Biochemist: The target is the lineage-specific thermal regulator protein from Planctomycetota.

Its sequence is: MSGFDADLWRGSLEMMVLSALADGPKYGYLIQARLKESSGEKLSLQAGTLYPILHRLEASKLVKARWDEGTGRRRKWYELTAAGRKQLTHQVREWHSFVECIRGVLGSAFEPGMNPA

The starting minibinder is: MSERERELRRELRAVKREARAAIRRLRRVLRESSSSKERILAKGLIQLTQFDAAIKIVNIENKIEDERAAQQ

This is the structural model for those sequences.
């Protein structure tokens, strides 16, 4: 993502990466796979986009990274910090408030057992 | 650069421009609103616009990268 100035939507990609780590630590390729699966194949973050996001999240202390000393190949795995989880939780709460407002507006159209007037 | 890549870059600029304009309008609503429901709706619409733009931008950038790689 060379030369990309994305201040308005960079936070959205960062939140998506944080959400991919919500259920536990992952290597970068597992973050890619999780996001592709969760989005119904609509979001394919390539390495050139993902790793700068991870570096920014690490610099902001929202994720932490550790090296895996596996079978001869060193790979970084990433996990949420307490601050990262707090930020994710805050944004999820705001999203749920929005969904509840929409449900309120549409509620009479979708409530089971309600009689049309 | 190829005509295909030029097309994709025009599309990328349009997506960014449209998202910025939409967010600017919604932020004005947020600043001027005295209703808590209206503020919740405006914040959510900003977030939805940002998510939609982010996905579109990533996909267009992937296609641009694929086009450039095919020219090598």
């Amino acid at each position: 993502m060379s030369g990309f100035d994305a201040d308005l939507w960079r936070g959205s990609l960062e939140m998506m990466v944080l959400s991919a780590l919500a259920d536990g630590p992952k290597y970068g390729y597992l973050i890619q796979a999780r996001l592709k699966e969760s989005s119904g194949e609509k979001l394919s973050l390539q390495a050139g986009t993902l790793y700068p996001i991870l570096h920014r999240l690490e610099a902001s202390k929202l994720v932490k990274a550790r090296w895996d000393e596996g079978t001869g190949r060193r790979r970084k795995w990433y996990e949420l910090t307490a601050a990262g989880r707090k930020q994710l939780t805050h944004q999820v709460r705001e999203w749920h408030s929005f969904v509840e407002c929409i449900r309120g507006v549409l509620g009479s159209a979708f409530e089971p057992g309600m009689n049309p007037a | 650069m190829s005509e295909r890549e030029r097309e994709l870059r025009r599309e990328l600029r349009a997506v960014k421009r449209e998202a910025r304009a939409a967010i600017r309008r919604l932020r004005r609503v947020l600043r001027e609103s005295s209703s808590s429901k209206e503020r919740i709706l405006a914040k959510g619409l900003i977030q939805l616009t940002q998510f939609d733009a982010a996905i579109k931008i990533v996909n267009i950038e992937n296609k641009i990268e694929d086009e450039r790689a095919a020219q090598q």

Structural biologist: Every structure here is predicted, and each binding outcome is computed from those models rather than measured.

Biochemist: What does L41V, in the binder's second helix, do?

Structural biologist: Predicted binding is essentially unchanged, so the starting design remains the parent sequence, the one we build on. Leucine lies against the target's F98, C101 and I102, whereas the shorter valine reaches only C101. This hydrophobic patch apparently tolerates some loss of coverage.

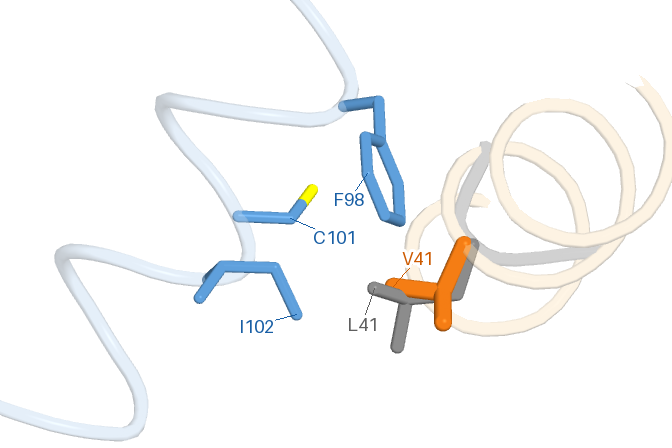
The L41V edit, with the old side chain in gray, the new one in orange, and target residues F98, C101 and I102 in blue. Here and below, any dashes link polar atoms that lie close in one sampled model; the text goes by what most predictions agree on, which may be fewer bonds.

Biochemist: How about reversing a charge further along that helix with E61R?

Structural biologist: The design is predicted to bind about as well as before, and the edit is set aside. Neither glutamate nor arginine keeps a steady hold on the target, which probably explains why the charge matters little.

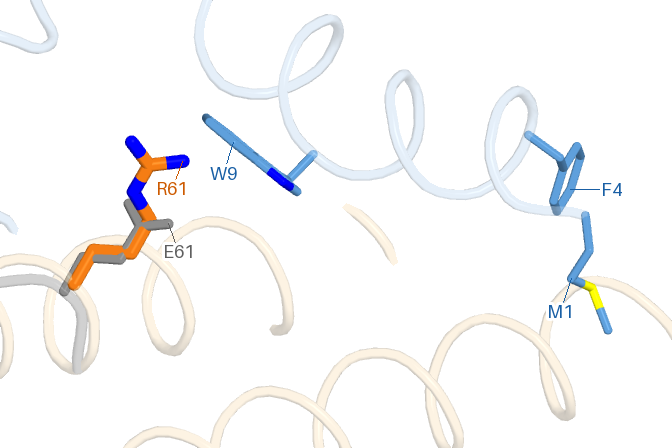
E61R, shown with target residues M1, F4 and W9.

Biochemist: What happens with G44E/L48I?

Structural biologist: Predicted binding is greatly reduced. In the parent sequence, G44 just grazes the target's W95 and F98, while binder L48 rests against W95. The variant cannot be placed on the target with confidence. A charged group beside those aromatic rings may be costly, but the branching of isoleucine could also contribute.

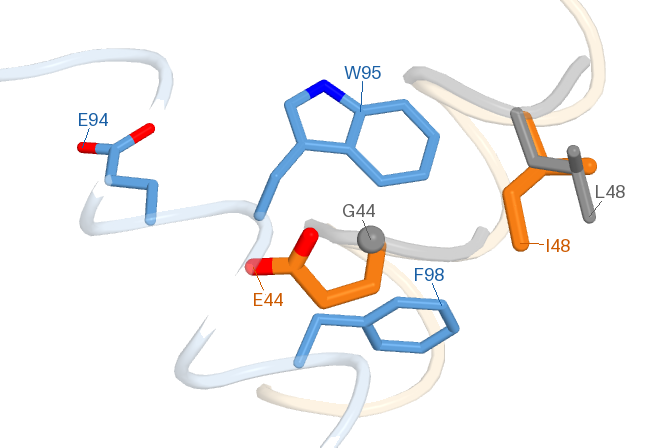
G44E/L48I with target residues E94, W95 and F98.

Biochemist: And G44N/L48A, at the same positions?

Structural biologist: This pair is also predicted to bind far worse, and again no reliable bound arrangement emerges. Asparagine adds a polar side chain where there was none, and alanine removes most of the leucine that meets target W95. Either could be responsible, and neither is kept.

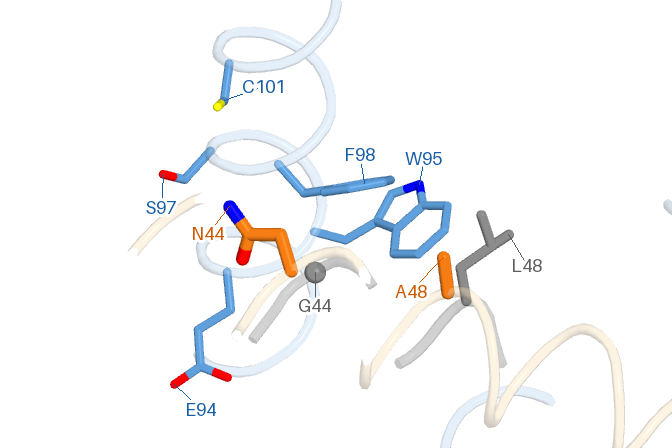
G44N/L48A with target residues including W95, F98 and C101.

Biochemist: R20K/I40L puts one edit in each helix. How does it fare?

Structural biologist: It leaves predicted binding about the same. In the first helix, lysine preserves arginine's contact with target L8, reaches W9 and forms a salt bridge with D5. In the second, leucine covers target S97 and C101 just as isoleucine does. Binder Q47 also settles against target W95. The added contacts bring no clear benefit, so the parent sequence stands.

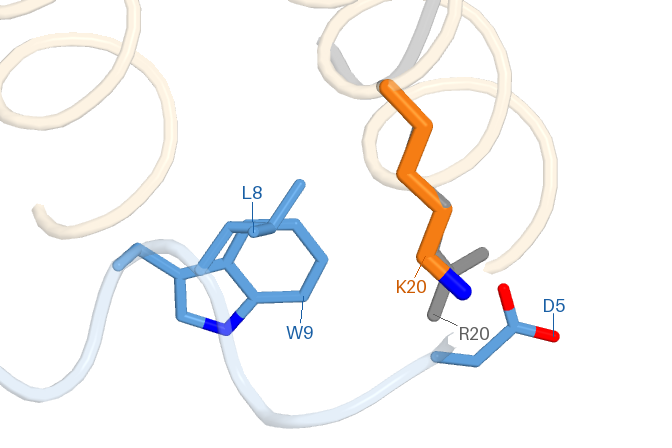
R20K alongside target residues D5, L8 and W9.

Biochemist: What about adding two aromatic side chains with A53W/E65Y?

Structural biologist: Predicted binding is sharply reduced. Binder A53 only brushes target W9, and binder E65 only brushes target Q46. Tryptophan may need more room than the alanine site offers, but without a trustworthy model of this complex, I cannot separate that from the tyrosine's effect.

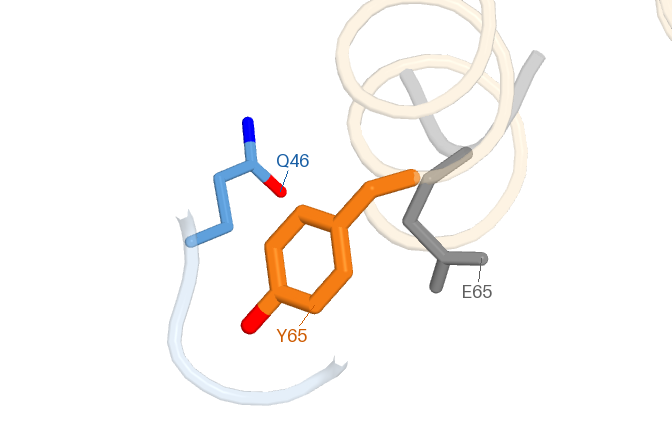
E65Y with target residue Q46.

Biochemist: What does G44F do on its own?

Structural biologist: It is predicted to bind worse. Phenylalanine packs against target W95 and F98, which glycine hardly reaches. However, binder I40 loses target S97, and binder L41 loses target F98 and C101. The ring seems to gain its contacts at its neighbours' expense. A shortage of space at position 44 would fit all three replacements, and glycine stays.

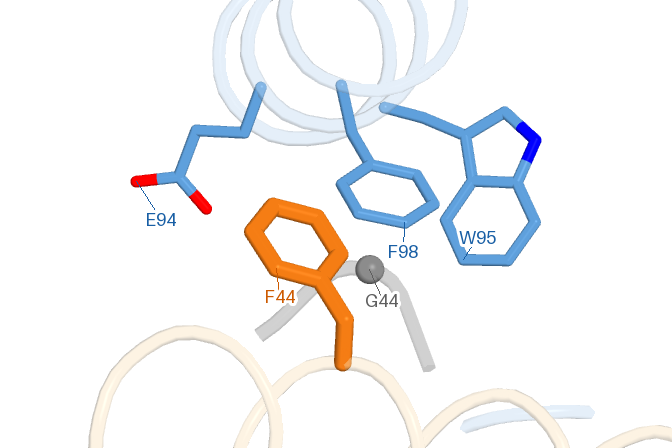
G44F with target residues E94, W95 and F98.

Biochemist: The next step is I55F/V58K. What is the result?

Structural biologist: Predicted binding is much reduced, with no dependable placement of the binder. In the parent sequence, I55 touches target M16, and V58 sits among the target's L13, L43 and L45. Burying a charged lysine among leucines is a plausible cause, although the larger phenylalanine might also crowd the interface.

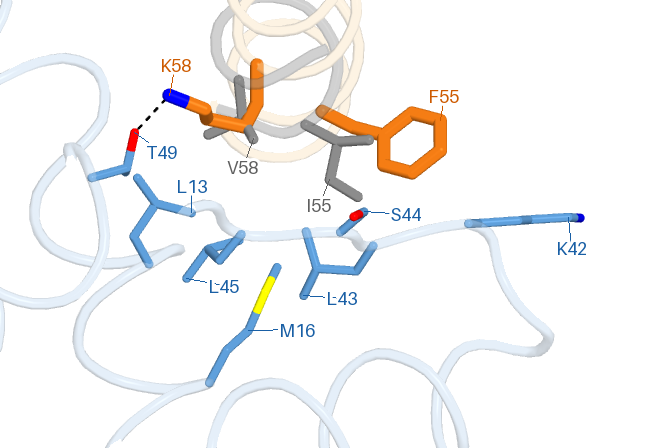
I55F/V58K with target residues including L13, M16, L43 and L45.

Biochemist: How does Q47M compare?

Structural biologist: Predicted binding is improved, and this becomes the parent sequence. Glutamine at this second-helix position only skims target M15 and W95, while methionine packs against W95. A flexible, nonpolar side chain probably suits the tryptophan ring better than an amide does. The gain comes even though binder I55 loses contact with target M16.

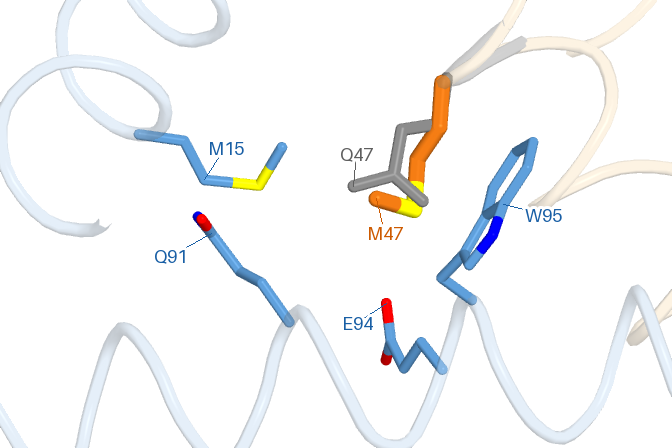
Q47M with target residues M15, Q91, E94 and W95.

Biochemist: With that in place, what comes of F51L/I57Y?

Structural biologist: The design is predicted to bind worse. Binder position 51 trades packing against target M16 for contact with W95 and a backbone hydrogen bond to S12. Tyrosine at 57 keeps isoleucine's contact with target W9 and adds L13. Other contacts shift too: binder R20 moves from target W9 to F4, and binder Q50 loses its hydrogen bond to the backbone of target L8. This suggests a less favorable seating, though I cannot assign it to either edit.

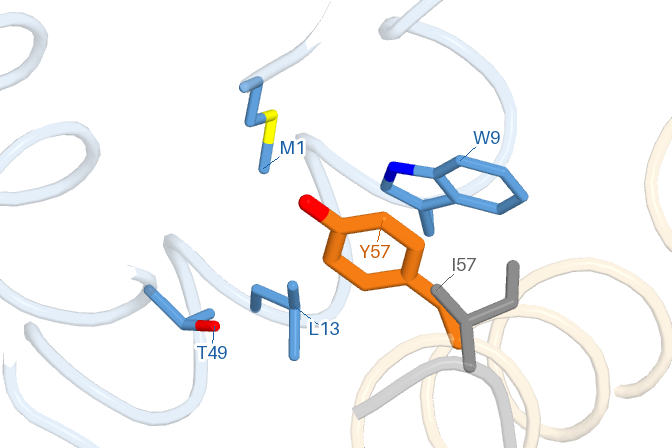
I57Y with target residues M1, W9, L13 and T49.

Biochemist: And I40W/N62H?

Structural biologist: Here predicted binding is reduced. Tryptophan retains target S97 and C101 and adds F98. Histidine keeps asparagine's contact with target Q46 and its hydrogen bond to the S44 backbone, while also bonding to the Q46 backbone and touching T49. Binder I55 regains target M16, but binder L41 loses target C101. These are mostly gains, so the contacts do not readily explain the result.

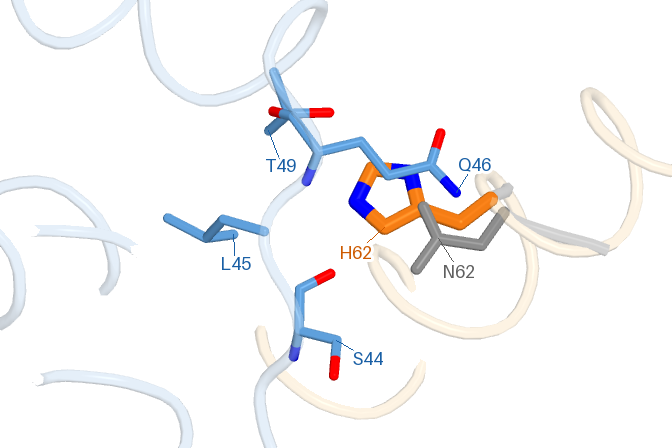
N62H with target residues S44, L45, Q46 and T49.

Biochemist: M47Q/T49I restores the glutamine and changes a nearby threonine. What follows?

Structural biologist: There is no appreciable change in predicted binding. Glutamine gives up methionine's packing and only grazes target Q91 and W95, while neither residue at binder position 49 steadily engages the target. That tempers the case for methionine, unless isoleucine compensates in some way the contacts do not show. The parent sequence keeps M47 and T49.

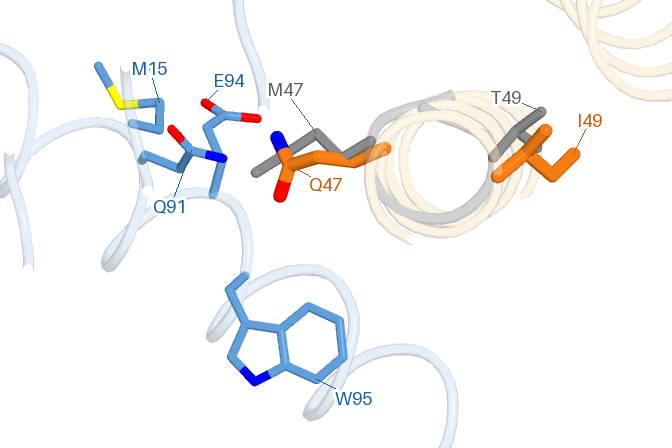
M47Q/T49I with target residues M15, Q91, E94 and W95.

Biochemist: What is the effect of L45F/E65R?

Structural biologist: The pair is predicted to bind better, and both edits enter the parent sequence. Phenylalanine meets target F98 as leucine does, now placing one aromatic ring against another. Toward the end of the same helix, arginine forms a hydrogen bond with target T49, where glutamate merely brushes Q46. Ring packing and arginine's longer reach could each help, but this step does not separate them.

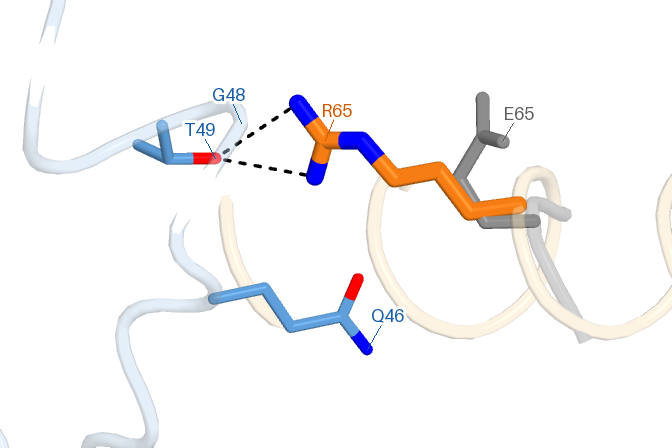
E65R with target residues Q46, G48 and T49.

Biochemist: Where does Q50A/R65E leave things?

Structural biologist: Predicted binding is about unchanged, so neither edit is adopted. Alanine replaces glutamine's hydrogen bond to the backbone of target L8 with simple packing against that residue. Glutamate loses the bond to target T49, while binder A54 gains contact with target W9. Either those hydrogen bonds contribute little or the new packing offsets their loss.

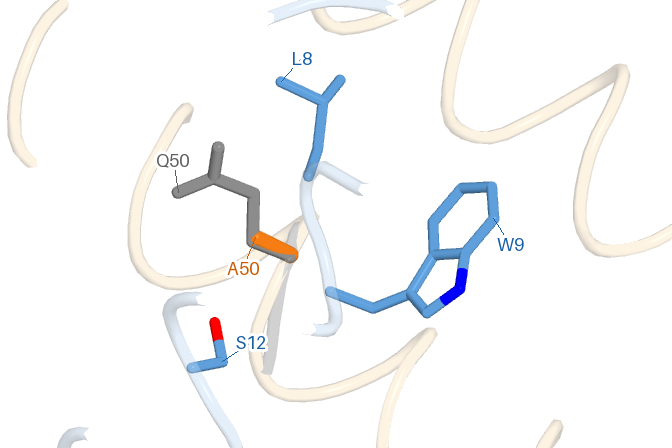
Q50A with target residues L8, W9 and S12.

Biochemist: And Q50H/R65T?

Structural biologist: That combination is predicted to bind far worse. Histidine lies against target L8 and W9 without the backbone hydrogen bond, and threonine loses target T49 and scarcely reaches Q46. The previous step gives up the same bonds at no evident cost, so their loss alone cannot explain this. The histidine ring might fit awkwardly, or threonine might weaken the helix, but both are conjectures.

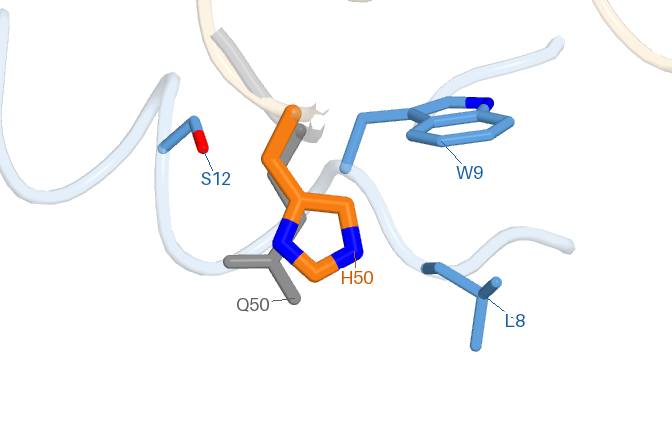
Q50H with target residues L8, W9 and S12.

Biochemist: How does the design respond to N59D/N62Q?

Structural biologist: Its predicted binding is greatly reduced, and its position on the target becomes uncertain. In the parent sequence, N59 lightly touches target K42, while N62 bonds to the backbone of target S44 and rests against Q46. Glutamine carries the same amide one carbon further out, which could spoil that geometry. The new negative charge at 59 may matter as well.

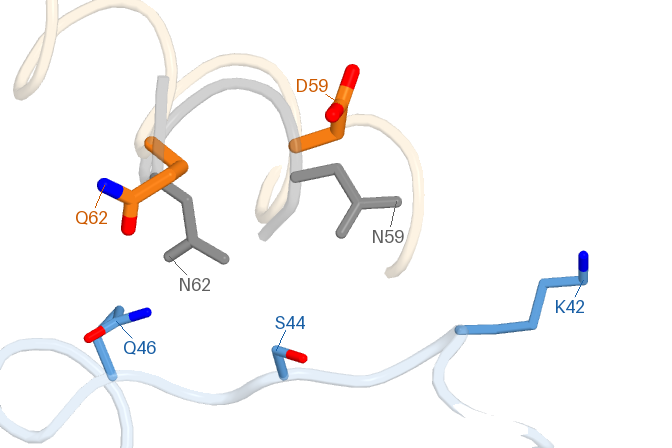
N59D/N62Q with target residues K42, S44 and Q46.

Biochemist: What about Q50K/I57W?

Structural biologist: Predicted binding is improved, and both edits are carried forward. Isoleucine contacts only target W9, whereas tryptophan spans W9, L13 and T49. Lysine gives up the hydrogen bond to target L8 and just skims L8 and S12. Binder L12 and A54 replace A19 and R20 against target W9, and binder K37 reaches target C101. The broad tryptophan ring looks the likelier contributor, though the edits arrive together.

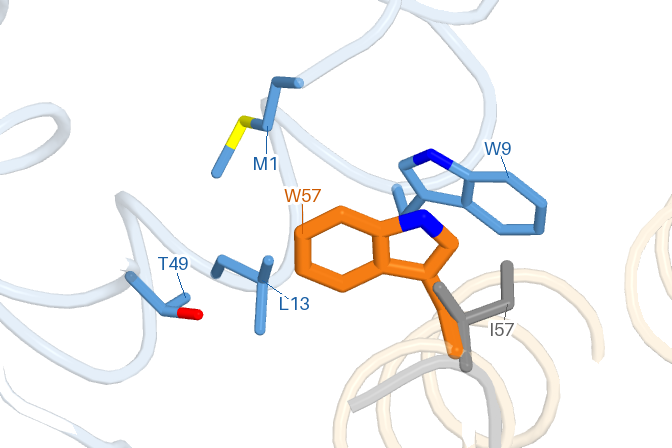
I57W with target residues M1, W9, L13 and T49.

Biochemist: What does W57M alone do?

Structural biologist: The variant is predicted to bind worse, so tryptophan stays. Methionine holds on to target W9 but misses L13 and T49. Binder L12 and A54 also lose target W9, and binder D66 loses a hydrogen bond to target Q46. This single edit supports a role for tryptophan, probably in bridging several target residues and helping its neighbours settle.

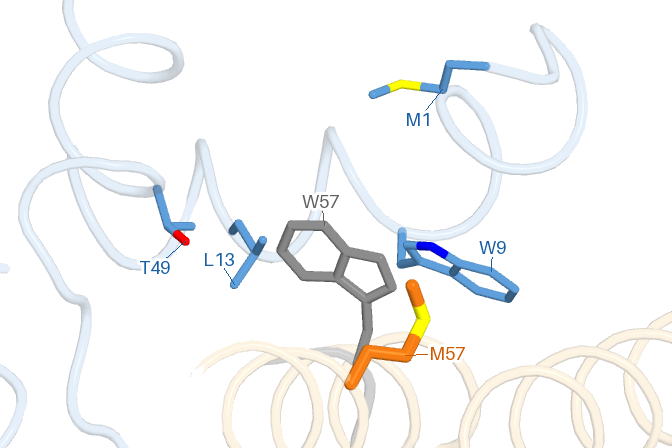
W57M with target residues M1, W9, L13 and T49.

Biochemist: And N62Q by itself?

Structural biologist: Predicted binding is severely reduced. Glutamine still touches target Q46 and forms a hydrogen bond with it, but the bond to the S44 backbone disappears. Binder R65 loses its hold on target G48, and binder L12 loses target W9. A new bond from binder N59 to the backbone of target K42 does not make up the difference. Since the amide is unchanged, side-chain length appears to be what matters.

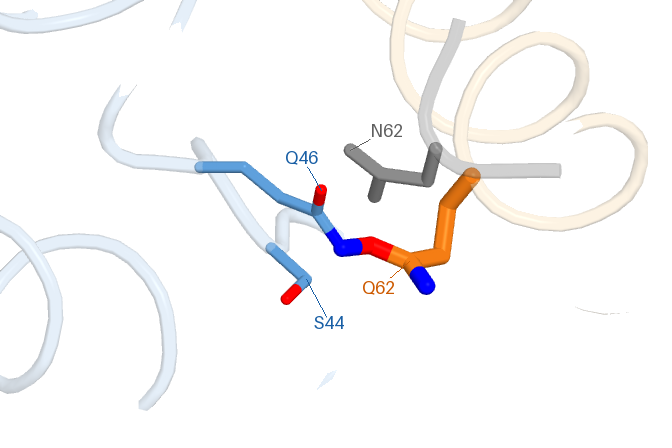
N62Q with target residues S44 and Q46.

Biochemist: Which design comes out best overall?

Structural biologist: The one carrying L45F/Q47M/Q50K/I57W/E65R. It is predicted to bind far better than the starting design, and its interface is modelled with confidence.

Its sequence is: MSERERELRRELRAVKREARAAIRRLRRVLRESSSSKERILAKGFIMLTKFDAAIKWVNIENKIRDERAAQQ

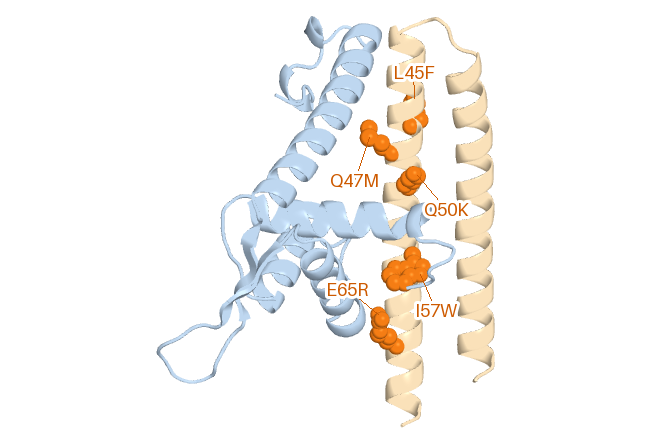
The whole final complex, with the target in pale blue, the binder in pale orange, and the side chains that differ from the start as orange spheres.

Biochemist: So what does this target want from a binder?

Structural biologist: The predictions favor a long, largely hydrophobic helical face with polar contacts at one end. Binder I40, L41 and F45 cover the target patch around F98 and C101, while binder M47 and L48 meet target W95. Further along, binder F51 lies against target M15, M16 and W95, and binder V58 supplies a compact nonpolar group among the target's leucines. At position 57, tryptophan is favored for spanning target W9, L13 and T49, with the binder's first helix adding cover around target L8 and W9.

At the polar end, the clearest preference is for asparagine at 62, bonding to the backbone of target S44. Binder R65 and D66 add hydrogen bonds nearby, although the individual benefit of R65, like those of F45, M47 and K50, is less certain.

The predictions argue against replacing glycine at 44, lengthening asparagine to glutamine at 62, or exchanging tryptophan for methionine at 57. Paired edits also suggest caution with charge at 58, bulk at 53 and replacements for leucine at 48. Extra contacts alone are a poor guide, and the modelled interface generally favors side chains that fit while leaving the surrounding hydrophobic packing and the bond to target S44 intact.